Client: Which surface of the target, the CST complex subunit STN1 from Rhynchospora, does my three-helix minibinder cover?

Target: MATCSSIMTYAKLLAAELLSVTVHPTTPPSFSLPRRTPSSISRAEILGIVVSLESKPRFLKFLLDDGTGCVPCILWLNPRLPPSDHDPTPAILRLQASRVRLGEQLRVRGRISVYRGTLQITVRDVLVERDPNMETFHRLECVRIAKRCYGLGKDDLGG

Starting binder: MNKDLEEFLKIRREIFKKITEILDGDDEEKEILREIFKLQVRLLKVYEKLKDKDGDSGDPKHAVKKFEKRFKKFIEKFDKDN

Here is the predicted structure of the unmutated complex.
């Protein structure tokens, strides 16, 4: 389990939360969730089950279903040119692609992006999560964080 | 689709629904958390049927014990937040 305070922090999100982010018309687009701290987000971590998979020579597209929604994910199989010093090698990309199978529970981390008006994750990292308990704790943690934030602004919720 | 997979997905959806109810159920959170534990035990039993046979994992009691241990730590963090 990665720490929330690491330098390269991925926001741990439910699919419904990710799909509801506010998209700001910057270049490139930027994203925010007002009820999160920090509200500005660029990197996300989603845990879900692969329910759709499209394999092409240049990319692998898949949908992760975590019960709140389906998050489109794209794993580019060709590195950028010129390569960034942080880009994965083709061997690493093939290894990650081999982990993506229908019915597999995956922890996916990457950058939030927009394609044709639809939010998606441009995948940086794919891990197979073999322990079904981890999805439950991911959801519990997301709710605990949300309730903590709501507790500070209870009157603002109108409830 | 496999009958056990359908049951796994059904229980999974039920667990999430209960987790979401934590946001709405201020007075009943402890009961909701108790229900989540029961559902997770059912989920783990079905999961073991899905993984079946070849020594991947065979003992739902071990998985339940690991869940319980971590779930207690979650409840402690949850109580501190509230």
């Amino acid at each position: 389990m990665a720490t929330c305070s690491s330098i390269m922090t991925y926001a741990k999100l439910l699919a419904a939360e990710l799909l509801s982010v506010t998209v700001h018309p910057t270049t490139p687009p930027s994203f925010s969730l007002p009820r999160r701290t920090p509200s500005s987000i660029s990197r996300a971590e989603i845990l879900g089950i692969v329910v759709s998979l499209e394999s092409k020579p240049r990319f692998l597209k898949f949908l992760l279903d975590d019960g709140t929604g389906c998050v489109p994910c794209i794993l580019w199989l060709n590195p950028r040119l010129p390569p960034s010093d942080h880009d994965p090698t083709p061997a690493i990309l093939r290894l990650q692609a081999s982990r993506v199978r229908l019915g597999e529970q995956l922890r996916v981390r990457g950058r939030i992006s927009v394609y044709r008006g639809t939010l998606q994750i441009t995948v940086r990292d794919v891990l197979v999560e073999r322990d079904p308990n981890m999805e439950t704790f991911h959801r519990l943690e997301c709710v605990r964080i949300a309730k903590r934030c709501y507790g500070l602004g209870k009157d603002d919720l109108g409830g | 689709m496999n009958k056990d997979l359908e049951e796994f997905l059904k229980i999974r959806r039920e667990i999430f629904k209960k987790i979401t109810e934590i946001l709405d159920g201020d007075d009943e959170e402890k009961e909701i958390l108790r229900e989540i534990f029961k559902l997770q035990v059912r989920l783990l039993k079905v999961y073991e049927k899905l993984k079946d046979k070849d020594g991947d994992s065979g003992d739902p009691k071990h998985a339940v014990k690991k869940f319980e241990k971590r779930f207690k730590k979650f409840i402690e963090k949850f109580d501190k937040d509230n």

Consultant: Mainly a helix running from P132 to R148, plus the loop around G67. All structures and outcomes here are computed, not measured. Each variant is compared with the template, the best design so far.

Client: Binder I22, in helix 1, touches target V143 and K147, while Q40, in helix 2, hydrogen-bonds to N133 and T136. Is I22->V with Q40->G a predicted upgrade?

Consultant: No, more of a sidegrade. Valine keeps both contacts, and glycine reaches N133 through its backbone, so the glutamine side chain seems dispensable.

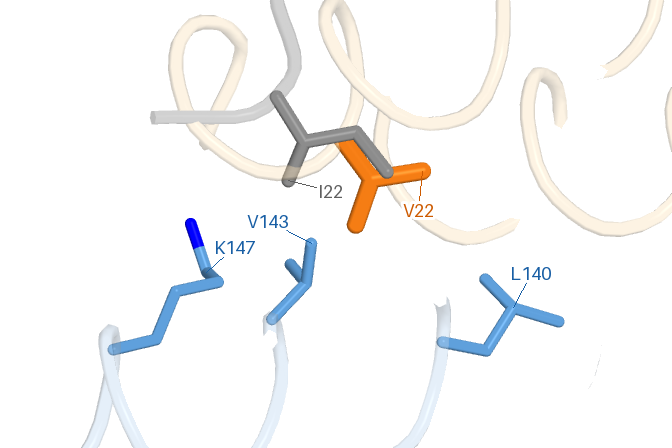
I22->V near target L140, V143 and K147, with the old side chain gray, the new orange and target residues blue. The close-ups each come from a single predicted structure, whose polar contacts are dashed; some don't hold up in repeat predictions, and the text doesn't count them.

Client: Binder I19, in helix 1, rests against target R139, L140 and V143. With I19->R and I22->L, is the binder expected to hold on as well?

Consultant: No, far less well, and the model cannot place it reliably. Arginine may bury a positive charge beside R139, though leucine could share the blame.

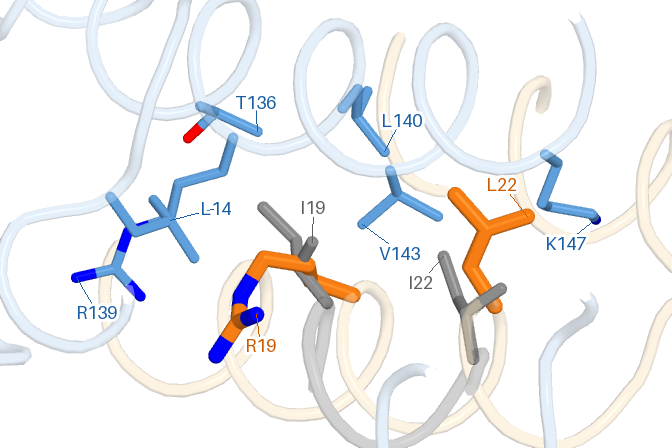
I19->R and I22->L near target R139, L140, V143 and K147.

Client: Binder D26, in helix 2, has no lasting contact, while F67, in helix 3, covers target N133, T136 and F137. What happens to affinity with D26->E and F67->P?

Consultant: Predicted affinity holds steady, but the binder shifts. Glutamate grazes K147, and proline makes a backbone hydrogen bond to N133. A new salt bridge from binder R70 to D131 may help offset the missing ring.

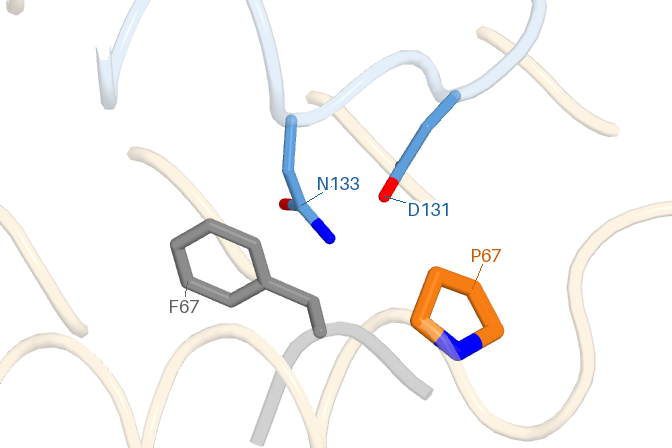
F67->P near target D131 and N133, with the old binder overlaid on the new pose.

Client: In helix 3, binder R70 lies against target M134 and F137, and D81 pairs with R144 and touches R148. Is R70->G with D81->E an upgrade?

Consultant: No, a predicted sidegrade. Glycine only brushes F137, while the longer glutamate forms salt bridges with both arginines. Loss and gain may cancel.

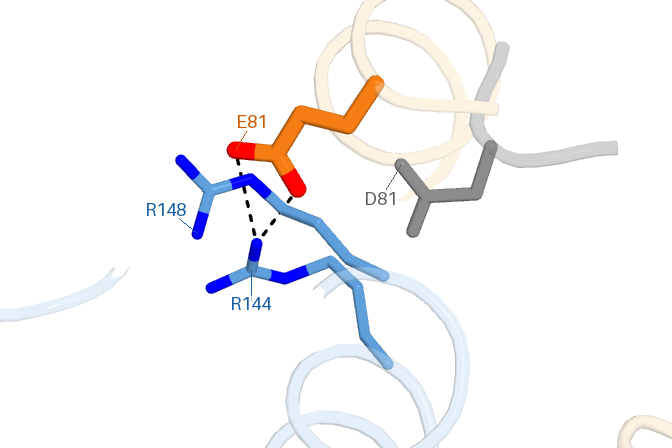
D81->E beside target R144 and R148.

Client: Binder F8, in helix 1, touches target P132, and L33, in helix 2, grazes L140. Does the F8->Y, L33->F variant hold on as well?

Consultant: Yes, and even better in the prediction, so it becomes the template. Neither new ring touches the target consistently, which leaves the gain unexplained and neither mutation credited.

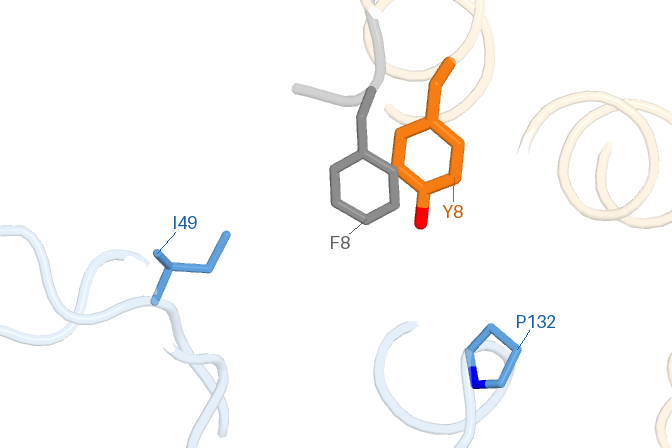
F8->Y near target I49 and P132.

Client: Binder F67 still covers target N133, T136 and F137. What does F67->Y do to affinity?

Consultant: Predicted affinity stays level. Tyrosine hydrogen-bonds to D131 and N133, but binder Q40 loses its bonds to N133 and T136, possibly an even trade.

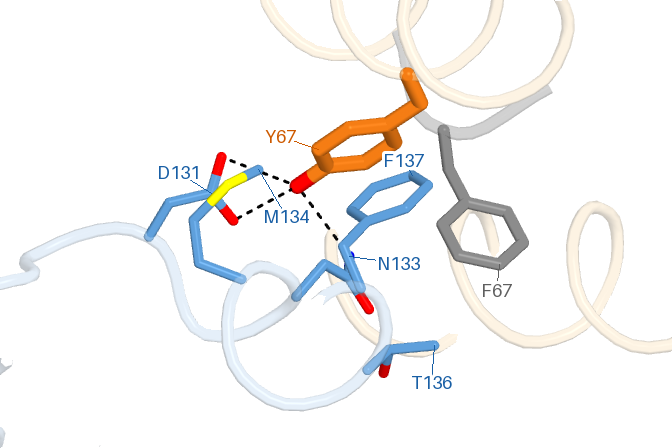
F67->Y among target D131, N133, M134, T136 and F137.

Client: N82, the binder's terminal residue, skims target K147. Is N82->Q an upgrade?

Consultant: No, it is modelled as a sidegrade. Glutamine skims K147 too, as one might expect from a similar amide at the rim.

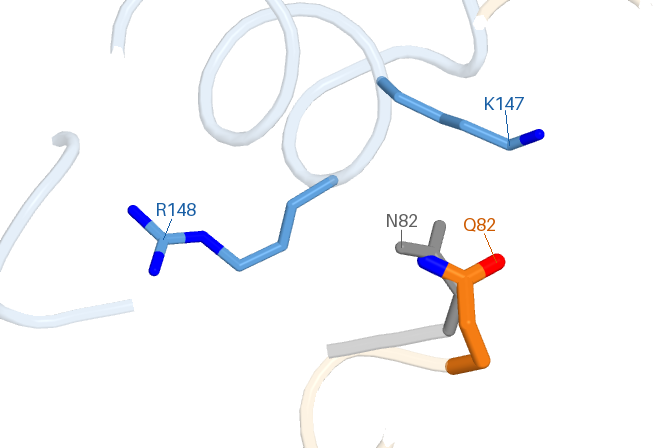
N82->Q near target K147 and R148.

Client: In helix 3, binder F71 meets target F137 and L140, and D81 still pairs with R144. With F71->I and D81->W, does the binder hold on as well?

Consultant: Yes, just as well by prediction. Isoleucine keeps only F137, and tryptophan lies against R148 without the salt bridge. A new hydrogen bond from binder Y8 to E135 may help compensate.

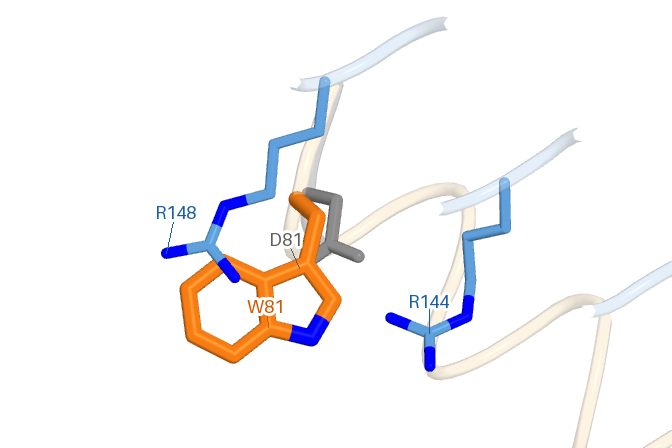
D81->W near target R144 and R148, with the old binder overlaid on the new pose.

Client: Binder I19 sits against target R139, L140 and V143, and F67 against N133, T136 and F137. What happens to affinity with I19->Y and F67->W?

Consultant: Predicted affinity falls sharply, and no dependable binding arrangement emerges. Both side chains grow, so crowding is plausible at either site.

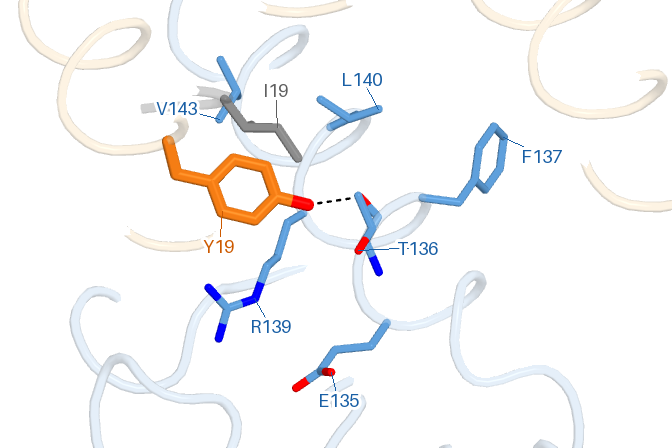
I19->Y near target T136, R139, L140 and V143.

Client: In helix 1, binder R12 forms a salt bridge with target E135, and L23 touches V143, A146 and K147. Is R12->M with L23->F an upgrade?

Consultant: No, a predicted downgrade. Methionine still touches E135 but has no charge to pair with it, while phenylalanine keeps leucine's partners. The lost salt bridge is the likelier cause, though it is not isolated.

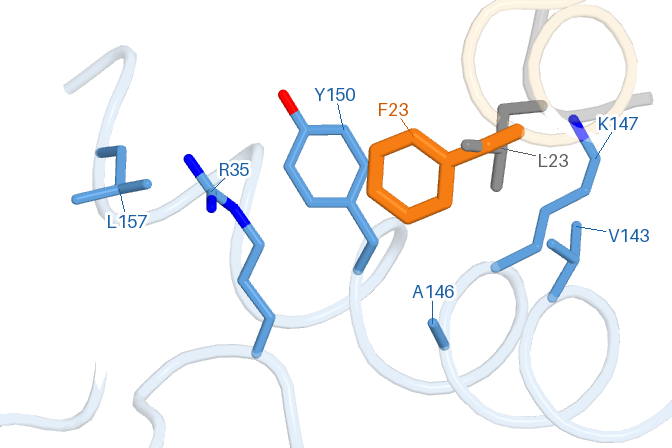
L23->F beside target V143, A146 and K147.

Client: Binder I19 contacts target R139, L140 and V143, and K66, in helix 3, grazes D131 and N133. Does the I19->W, K66->Q variant hold on as well?

Consultant: No, it is predicted to hold on less well. Tryptophan keeps L140 and V143 but loses R139, and glutamine brushes only N133. Arginine, tyrosine and tryptophan at binder position 19 all accompany losses, suggesting a snug nonpolar site, although each comes with another mutation.

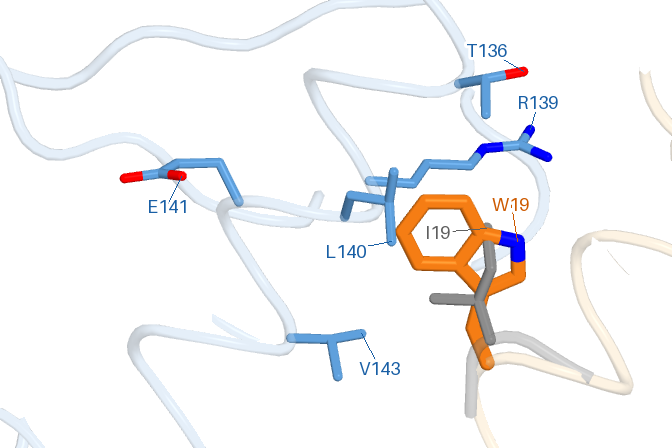
I19->W beside target R139, L140 and V143.

Client: Binder T20, in helix 1, just reaches target R139. What happens to affinity with T20->L?

Consultant: Predicted affinity rises, and this becomes the template. Leucine lightly touches L14 and V143, while binder F16 gains contact with L14 and T68. Leucine probably suits these nonpolar neighbours and, favoring helices more than threonine does, may steady helix 1.

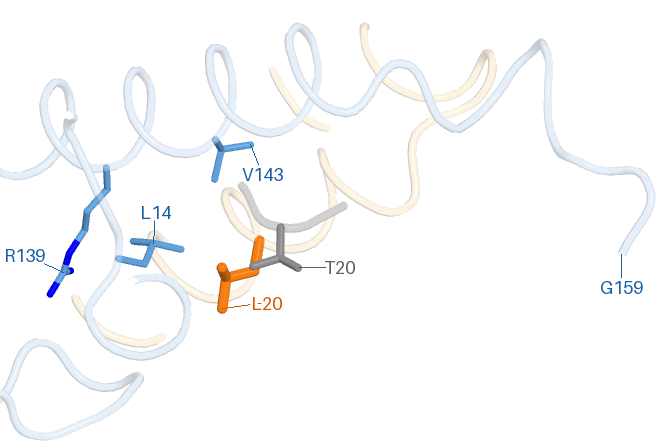
T20->L near target L14, R139 and V143.

Client: On this template, binder F67 again covers target N133, T136 and F137. Is F67->Y an upgrade here?

Consultant: No, a large predicted downgrade. Tyrosine touches N133 and F137 but lacks its earlier hydrogen bonds, perhaps leaving its hydroxyl unsatisfied. The contacts do not explain why T20->L, the only difference between the templates, should matter so much.

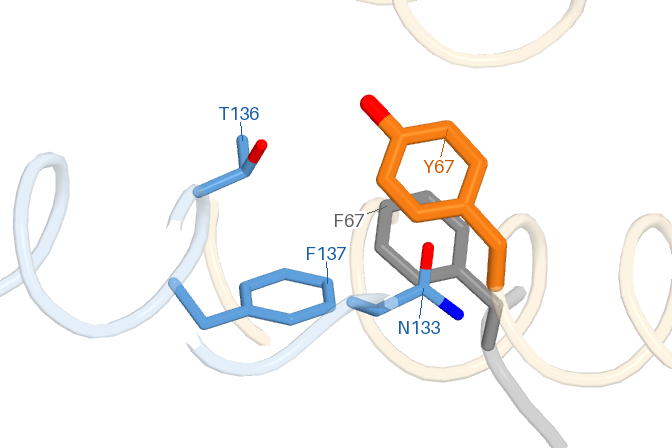
F67->Y beside target N133, T136 and F137.

Client: Binder F16, in helix 1, lies against target L14, G67, T68 and R139, and N82 skims K147 and K154. With F16->R and N82->K, does the binder hold on as well?

Consultant: Yes, the model has it holding just as well. Arginine leaves the loop contacts for a salt bridge with E135, which may offset both their loss and its closeness to positive R139. Lysine makes no lasting contact.

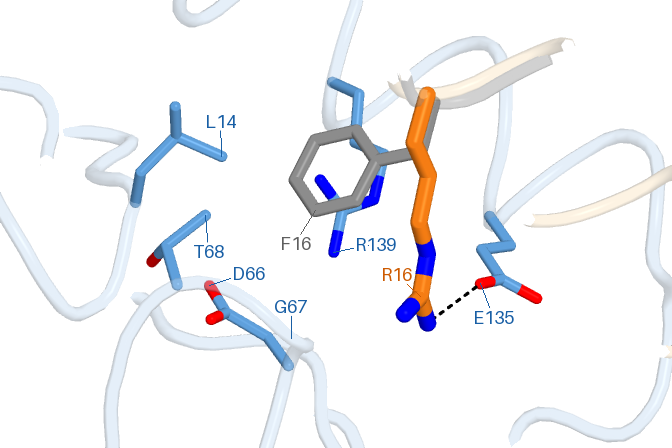
F16->R near target G67, T68, E135 and R139.

Client: Binder F16 retains those contacts in the template, while E21, also in helix 1, has no stable target partner. What happens to affinity with F16->L and E21->Q?

Consultant: Predicted affinity rises, giving a new template. Leucine keeps G67, T68 and R139, glutamine stays clear of the target, and binder D26 gains a salt bridge with K147. A smaller side chain may seat helix 1 better, but either mutation could be responsible.

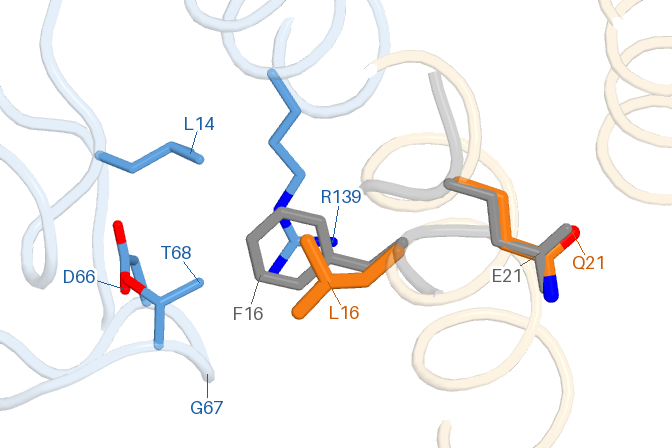
F16->L and E21->Q, with target L14, G67, T68 and R139.

Client: Which design is best overall?

Consultant: That one, carrying F8->Y, F16->L, T20->L, E21->Q and L33->F. It is predicted to bind far better than the start, with a confidently modelled interface.

Final binder: MNKDLEEYLKIRREILKKILQILDGDDEEKEIFREIFKLQVRLLKVYEKLKDKDGDSGDPKHAVKKFEKRFKKFIEKFDKDN

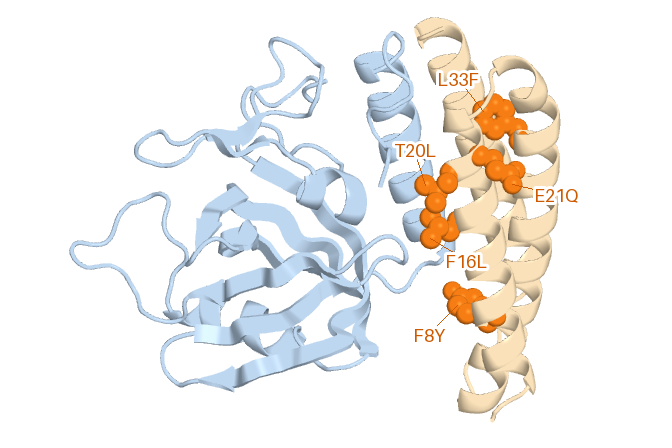
The final complex, with the target pale blue, the binder pale orange and the changed side chains as orange spheres.

Client: So what does this target want from a binder?

Consultant: The predictions favor a nonpolar face along the target's helix. Binder L16, I19, I22 and L23 cover the stretch from R139 to K147, with leucine preferred over threonine at neighbouring position 20. Binder F67, F71, F74 and F78 follow target F137, L140 and R144, though the rings at 67 and 71 are not always needed. Near target P132 and N133 sit binder Q40, L44 and Y47.

Around that face, the predicted complex pairs opposite charges: binder R12 with target E135, D26 and E29 with K147, K77 with E141, and D81 with R144. Binder positions 81 and 82 appear tolerant. The predictions argue against charged or aromatic residues at 19 and against removing the charge at 12, although those mutations come only in pairs. They also favor phenylalanine over tyrosine at 67, where the hydroxyl is harmless on one template and very costly on another.